# Shaping a minibinder against a putative zinc-dependent protease

An arginine stood out on one helix of the target, a putative Zn-dependent protease from Micrococcaceae, where it drew in a cluster of acidic side chains from a 69-residue minibinder. All structures and binding changes described here were computed, not observed in experiments.

Target sequence: MSGVRGIDTGIPGVRIDGRSLLPVIVDEQLAARTLATGSAGDRTVVLLARGDVLAASELVAETRLHEPRNFRMRVLDADVTRAAGDPQRAINRLRTLLTEYAGTPEEAVLQHHLGLAYFGTGDFHAAHTRFTLALELREAAGAPEFLIASSRSSLAAADARLPGA

Starting binder: MEEEEELEEILEYLTEKGFEFYMRRKRRILNNPGFSEEEKEDIIEDLEEYFELRFRSYIKYFFFRKKPK

In silico complex, binder last:
Amino acid sequence: MSGVRGIDTGIPGVRIDGRSLLPVIVDEQLAARTLATGSAGDRTVVLLARGDVLAASELVAETRLHEPRNFRMRVLDADVTRAAGDPQRAINRLRTLLTEYAGTPEEAVLQHHLGLAYFGTGDFHAAHTRFTLALELREAAGAPEFLIASSRSSLAAADARLPGA
Amino acid sequence: MEEEEELEEILEYLTEKGFEFYMRRKRRILNNPGFSEEEKEDIIEDLEEYFELRFRSYIKYFFFRKKPK
């Protein structure tokens, strides 16, 4: 872990930048292998980290046509939407998903991504609230440690942006 | 002359391929039983914005500059 910065994503070659909360490539060779052989979701995140929003959008659109109920791709659709410059639409899509998945294990993912969307707009108070909920849900469910750490680090990033932090 | 005809043929081909893509994708969305009607409307709005941006790129490429940007 020494010398590797950023929030763990579980995706080879990609981490989340601890200050911007945006995906970044940390190992080009691993990311290239992930893009070549990874799941549609992992490949989408690599494309976003490369700034290839159009390719990410197409991958999400095509995958959803084959797998309309694929939860991860429905969430990543919102990430692509905000990367494409429409963060309010991304927020609306995530809130709609949240009404569908409230009280389910999926809710923690939605709260976390809603936090990311608010963070990206500069609404750090809303981001803080959403990351707090995501962290609480993940801790209560005994989620994998890297997911708990991700929500904790994201909450810290939002807290650092609030007045009187 | 011959250059102008070649460019016109390329533009017609790209426009036709773009329209084919748009219509095929729209039909796949509309006919997908896994999407609710609200989802279809939302996804089609995305498709239309994407197609408009691509169409504008084709027009700019062929009508404002001979060399691509």

That arginine, target Arg89, faced the binder's second helix alongside target Arg93. The binder's first helix met target Glu58, Glu62 and Leu65, while its connecting loop lay against target Pro68 and Arg69. Each variant was made from the current lead, initially the starting binder, and compared with it.

## 1. Phe21Asp, Glu45Lys and Asp46Gln

Binder Phe21 grazed target Glu58, Glu45 paired with target Arg89, and Asp46 paired with target Arg89 and Arg93. The variant was predicted to bind far less strongly and had no reliable pose. Placing lysine near arginine and aspartate near glutamate may have caused repulsion.

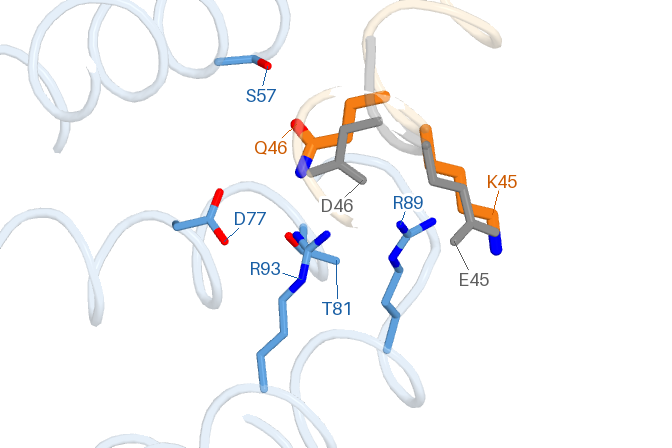
Asp46Gln and Glu45Lys are overlaid on the earlier pose near target Arg89 and Arg93, with old side chains gray, new ones orange and target residues blue. Dashes in these pictures mark polar contacts in a single prediction; the discussion ignores those that don't recur across predictions.

## 2. Arg25Phe, Glu45Tyr and Asp46Leu

Binder Arg25 formed salt bridges with target Glu58 and Glu62, while Glu45 and Asp46 engaged target Arg89. Predicted binding deteriorated sharply, and no placement was convincing. Bulky, uncharged side chains probably suited these charged patches poorly.

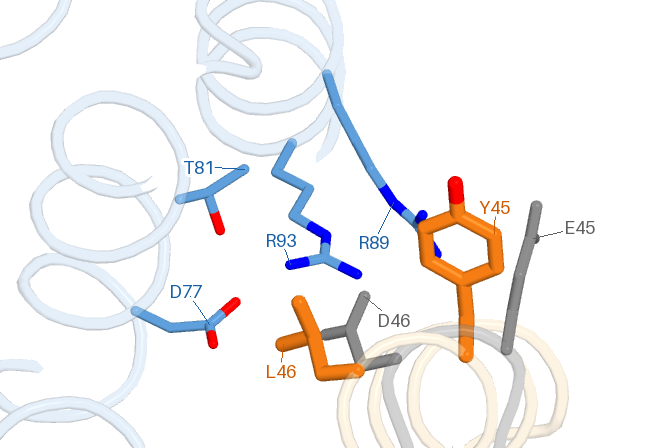
Glu45Tyr and Asp46Leu are overlaid on the earlier pose near target Asp77, Arg89 and Arg93.

## 3. Phe21Gln, Glu45Leu and Tyr50Phe

Binder Phe21 skimmed target Glu58, Glu45 paired with target Arg89, and Tyr50 rested on target Leu54. The substitutions produced much weaker modelled binding and an uncertain pose. Losing the charge at position 45 was one possible cause, but it was not tested alone.

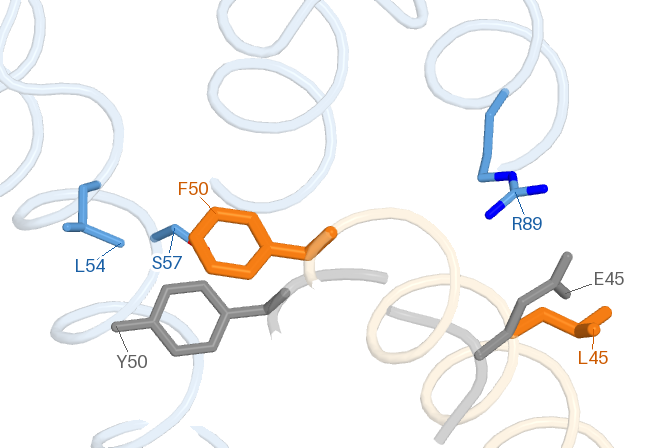
Glu45Leu and Tyr50Phe are shown with target Leu54, Ser57 and Arg89.

## 4. Arg28Ile and Phe35Leu

Binder Arg28 paired with target Glu62 and leaned on Leu65, while binder Phe35 covered target Arg64, Leu65 and Pro68. The model estimated that binding diminished greatly, and it found no dependable pose. In this background, giving up both a salt bridge and aromatic surface may have cost too much.

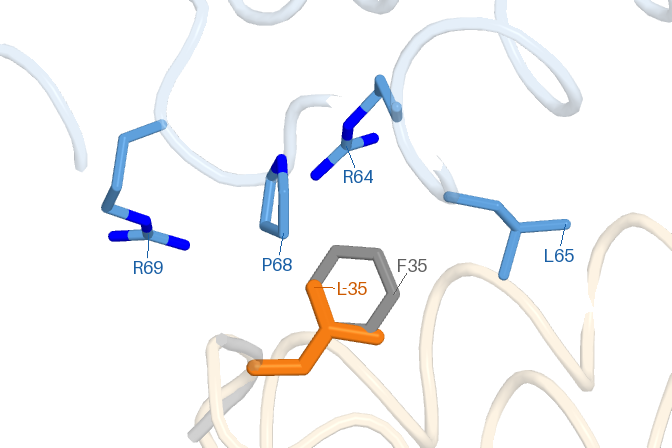
Phe35Leu is overlaid on the earlier pose near target Arg64, Leu65 and Pro68.

## 5. Asn32Val, Gly34Phe and Phe35Trp

In the binder's loop, Asn32 hydrogen-bonded to the backbone of target Leu65, the Gly34 backbone bonded to target Arg69, and Phe35 lay against target Pro68. The predicted direction of binding was steeply downward, with the pose unresolved. Glycine permits backbone angles that other residues resist, so replacing it while adding bulk may have distorted the loop.

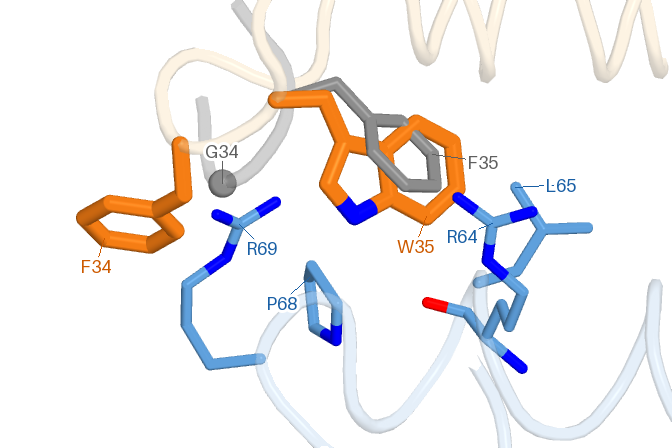
Phe35Trp and Gly34Phe are overlaid on the earlier pose near target Leu65, Pro68 and Arg69.

## 6. Phe21His, Arg25Glu and Phe35Gly

Binder Phe21 brushed target Glu58, Arg25 bridged target Glu58 and Glu62, and Phe35 contacted target Leu65 and Pro68. The prediction was a large regression from the current lead, without a credible pose. Glu25 would have faced like charges, and Gly35 offered no side chain for packing.

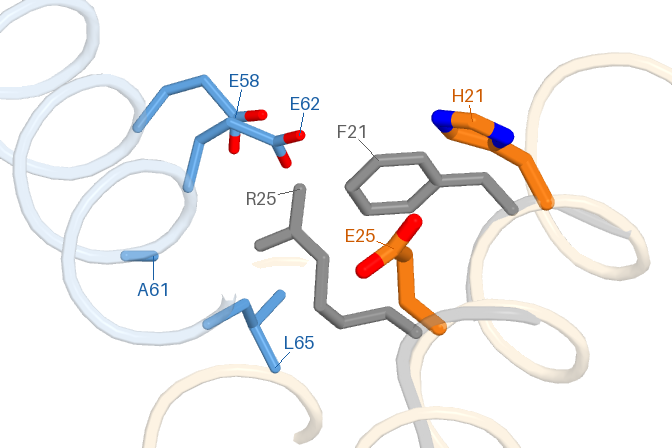
Arg25Glu and Phe21His are overlaid on the earlier pose near target Glu58 and Glu62.

## 7. Leu14Asn, Arg25Asp and Phe35Leu

Binder Leu14 had no lasting target contact, whereas Arg25 engaged target Glu58 and Glu62 and Phe35 lay on target Pro68. In the model, this variant seemed to bind far less strongly and could not be placed reliably. Charge reversal at position 25 was again a plausible cause.

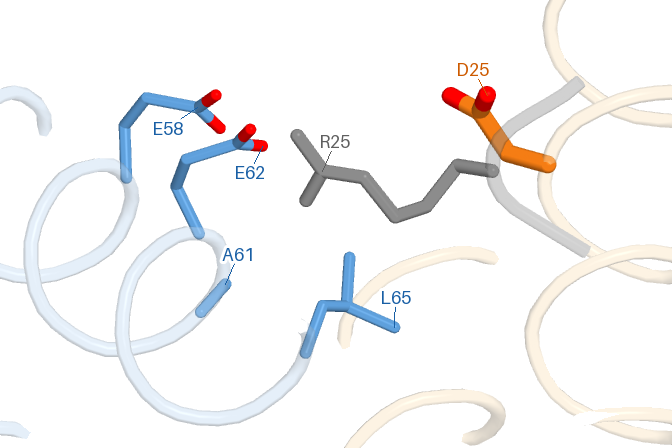
Arg25Asp is overlaid on the earlier pose near target Glu58, Glu62 and Leu65.

## 8. Arg25Ser, Ile29Glu and Asp46His

Binder Arg25 paired with target Glu58 and Glu62, Ile29 grazed target Leu65, and Asp46 paired with target Arg89 and Arg93. Computed binding deteriorated severely, leaving no trustworthy pose. Salt bridges had been removed from both helices, which may have left too little to orient the binder.

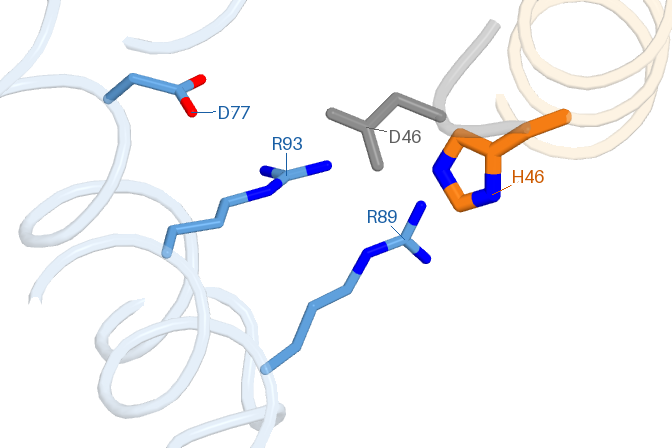
Asp46His is overlaid on the earlier pose near target Asp77, Arg89 and Arg93.

## 9. Arg28Ile, Asp42Gln and Ile43Val

Binder Arg28 paired with target Glu62, Asp42 paired with target Arg89 and Arg93, and Ile43 only skimmed target Arg64. The result was far weaker predicted binding, with no settled pose. Neutralizing Asp42 beside the arginines may have contributed. The starting binder remained the current lead.

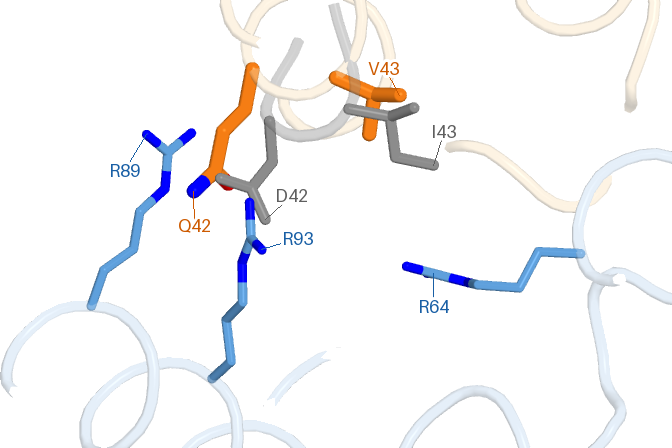
Asp42Gln and Ile43Val are overlaid on the earlier pose near target Arg64, Arg89 and Arg93.

## 10. Phe35Leu and Asp46Thr

Binder Phe35 covered target Arg64, Leu65 and Pro68. Binder Asp46 paired with target Arg89 and Arg93 but also sat near the like charge of target Asp77. The model estimated that these substitutions boosted binding, and both were carried forward in a new lead.

The pose shifted. Leu35 contacted only target Pro68, while Thr46 packed against target Ala61 and Asp77 and hydrogen-bonded to target Arg64, Asp77 and Arg93. Binder Asp42 gained a salt bridge to target Arg64 and binder Ile29 settled onto target Leu65, although the salt bridges from binder Arg25 to target Glu58 and binder Arg28 to target Glu62 were lost.

Threonine probably relieved repulsion while fitting a small hydroxyl among polar partners. Charge removal alone seemed insufficient, since variants with glutamine, leucine or histidine here had fared badly, albeit alongside other changes. Neither substitution was isolated, so the gain belonged to the pair.

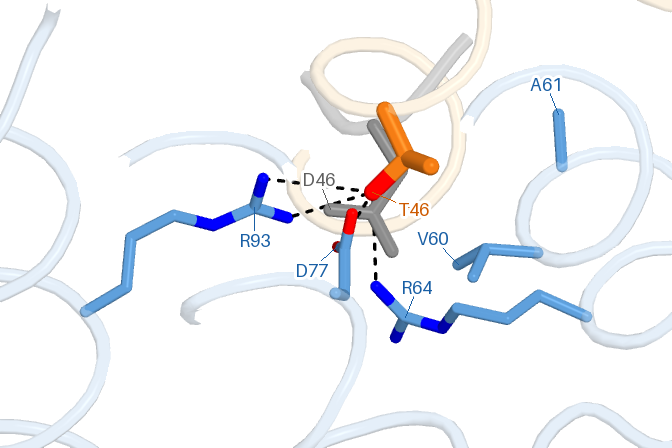
Asp46Thr is shown near target Ala61, Arg64, Asp77 and Arg93, with the old binder overlaid on the new pose.

## 11. Glu39Ser and Leu53Met

Binder Glu39 formed a salt bridge with target Arg69, and Leu53 nestled against target Val53 and Leu54. Predicted binding moved downward. Ser39 made no stable contact, while Met53 kept the old packing and also reached target Ser57. The lost salt bridge probably outweighed the added contact.

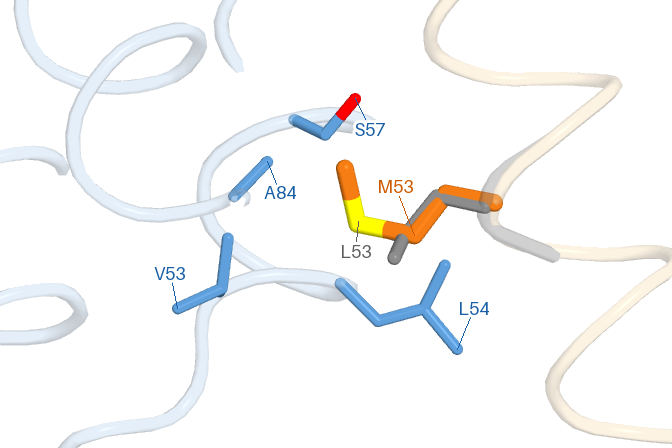
Leu53Met is shown with target Val53, Leu54, Ser57 and Ala84.

## 12. Leu35Asn and Glu45His

Binder Leu35 rested on target Pro68, while Glu45 paired with target Arg89 and lay along Arg93. This variant was a predicted regression from the current lead. Asn35 merely brushed target Pro68, and His45 hardly reached target Arg93. Losing either the nonpolar packing or the charge pair could have been responsible.

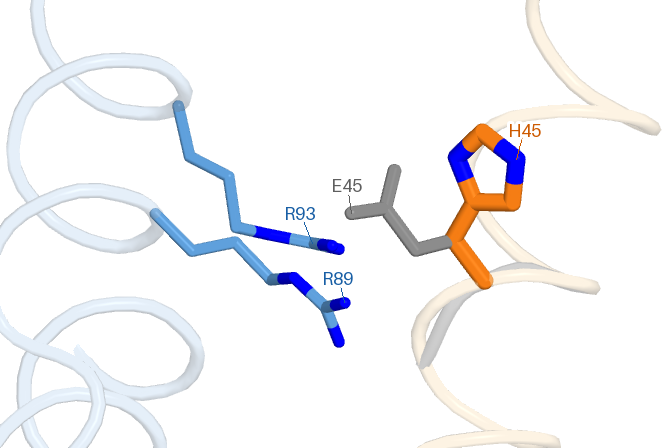
Glu45His is shown with target Arg89 and Arg93.

## 13. Arg28Ile, Ile43Val and Tyr50Asn

Binder Arg28 now hydrogen-bonded to target His66, and Ile43 contacted target Arg64 and Pro68. Binder Tyr50 spanned target Leu54, Ser57, Glu58 and Ala61, hydrogen-bonding to Glu58. The variant was predicted to bind more strongly and became the current lead, retaining all three substitutions.

Ile28 packed against target Leu65, Val43 kept its predecessor's contacts, and Asn50 hydrogen-bonded to target Ser57 while touching Ala61. Binder Arg25 regained target Glu58, and binder Asp42 exchanged target Arg93 for Arg74. Smaller side chains may have let the helices seat better, though individual contributions were unknown. Arg28Ile had appeared in two much poorer variants, suggesting that its effect depended on context. By now, there was no salt bridge at that position to lose.

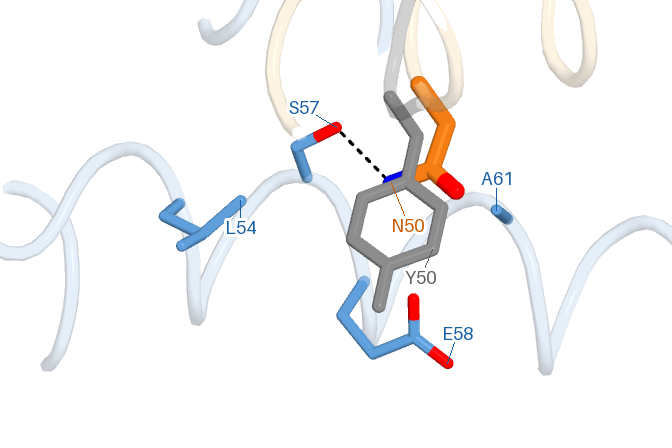
Tyr50Asn is shown with target Leu54, Ser57, Glu58 and Ala61.

## 14. Phe19Leu and Glu49Asp

Binder Phe19 made no persistent target contact. Binder Glu49 paired with target Arg89 and Arg93 and hydrogen-bonded to target Thr81. Predicted binding remained about the same, and the lead was kept. Leu19 stayed clear of the target, while the shorter Asp49 lost target Thr81 but held both arginines. Charge seemed to matter more than reach.

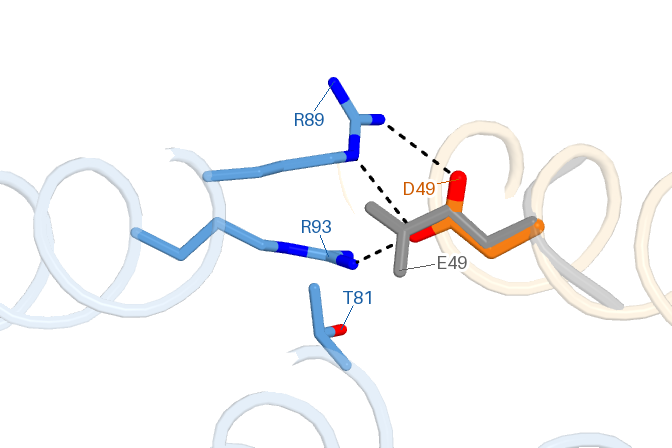
Glu49Asp is shown with target Thr81, Arg89 and Arg93.

## 15. Leu35Glu and Glu52Lys

Binder Leu35 lay against target Pro68, and Glu52 formed a salt bridge with target Arg89. These substitutions produced far weaker modelled binding and no reliable pose. Glutamate was probably a poor partner for the proline ring, and lysine may have been repelled by the arginine.

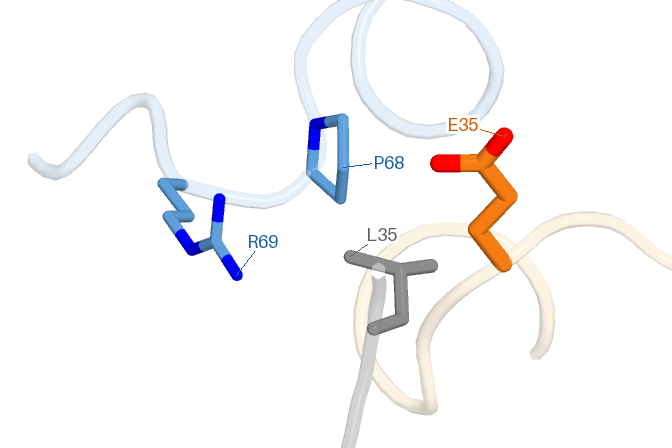
Leu35Glu is overlaid on the earlier pose near target Pro68 and Arg69.

## 16. Phe21Lys and Asn32Arg

Binder Phe21 grazed target Glu58, and Asn32 no longer had a stable partner. The model estimated essentially no change in binding, so neither substitution was retained. Lys21 paired with target Glu58 and Arg32 hydrogen-bonded to the backbone of target Leu65, but binder Ile29 lost its packing on that leucine. The gains and the loss may have cancelled.

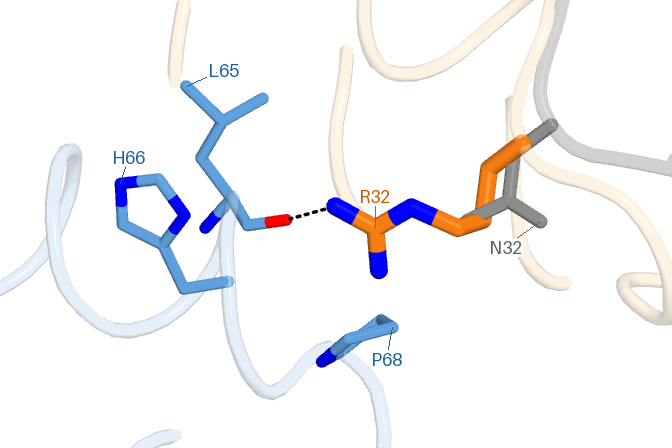
Asn32Arg is shown with target Leu65, His66 and Pro68.

## What the target favors

Variant 13 was the best overall, combining Arg28Ile, Phe35Leu, Ile43Val, Asp46Thr and Tyr50Asn. It was predicted to bind far better than the starting binder, with a confidently modelled interface.

Final binder: MEEEEELEEILEYLTEKGFEFYMRRKRIILNNPGLSEEEKEDVIETLEENFELRFRSYIKYFFFRKKPK

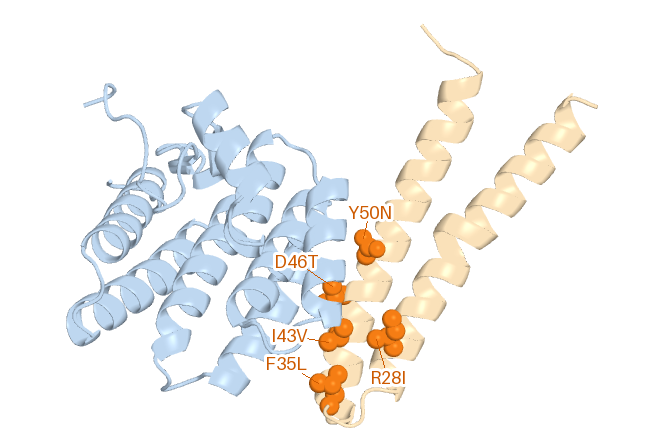
The final complex shows the target in pale blue, the binder in pale orange and the substituted side chains as orange spheres.

The predictions favored matching charges on both helices. Binder Arg25 faced target Glu58 and Glu62, while acidic residues at binder positions 39, 42, 45, 49 and 52 met target Arg64, Arg69, Arg74, Arg89 and Arg93. Small, neutral polar residues suited the middle, with binder Thr46 beside target Asp77 and binder Asn50 beside target Ser57.

Aliphatic side chains supplied the packing: binder Ile28 and Ile29 on target Leu65, binder Leu35 and Val43 on target Pro68, and binder Leu53 on target Val53 and Leu54. Although every substitution was tested in combination, the predictions argued against replacing Arg25, neutralizing or reversing the acids facing the arginines, crowding the loop at Gly34, or making position 35 polar.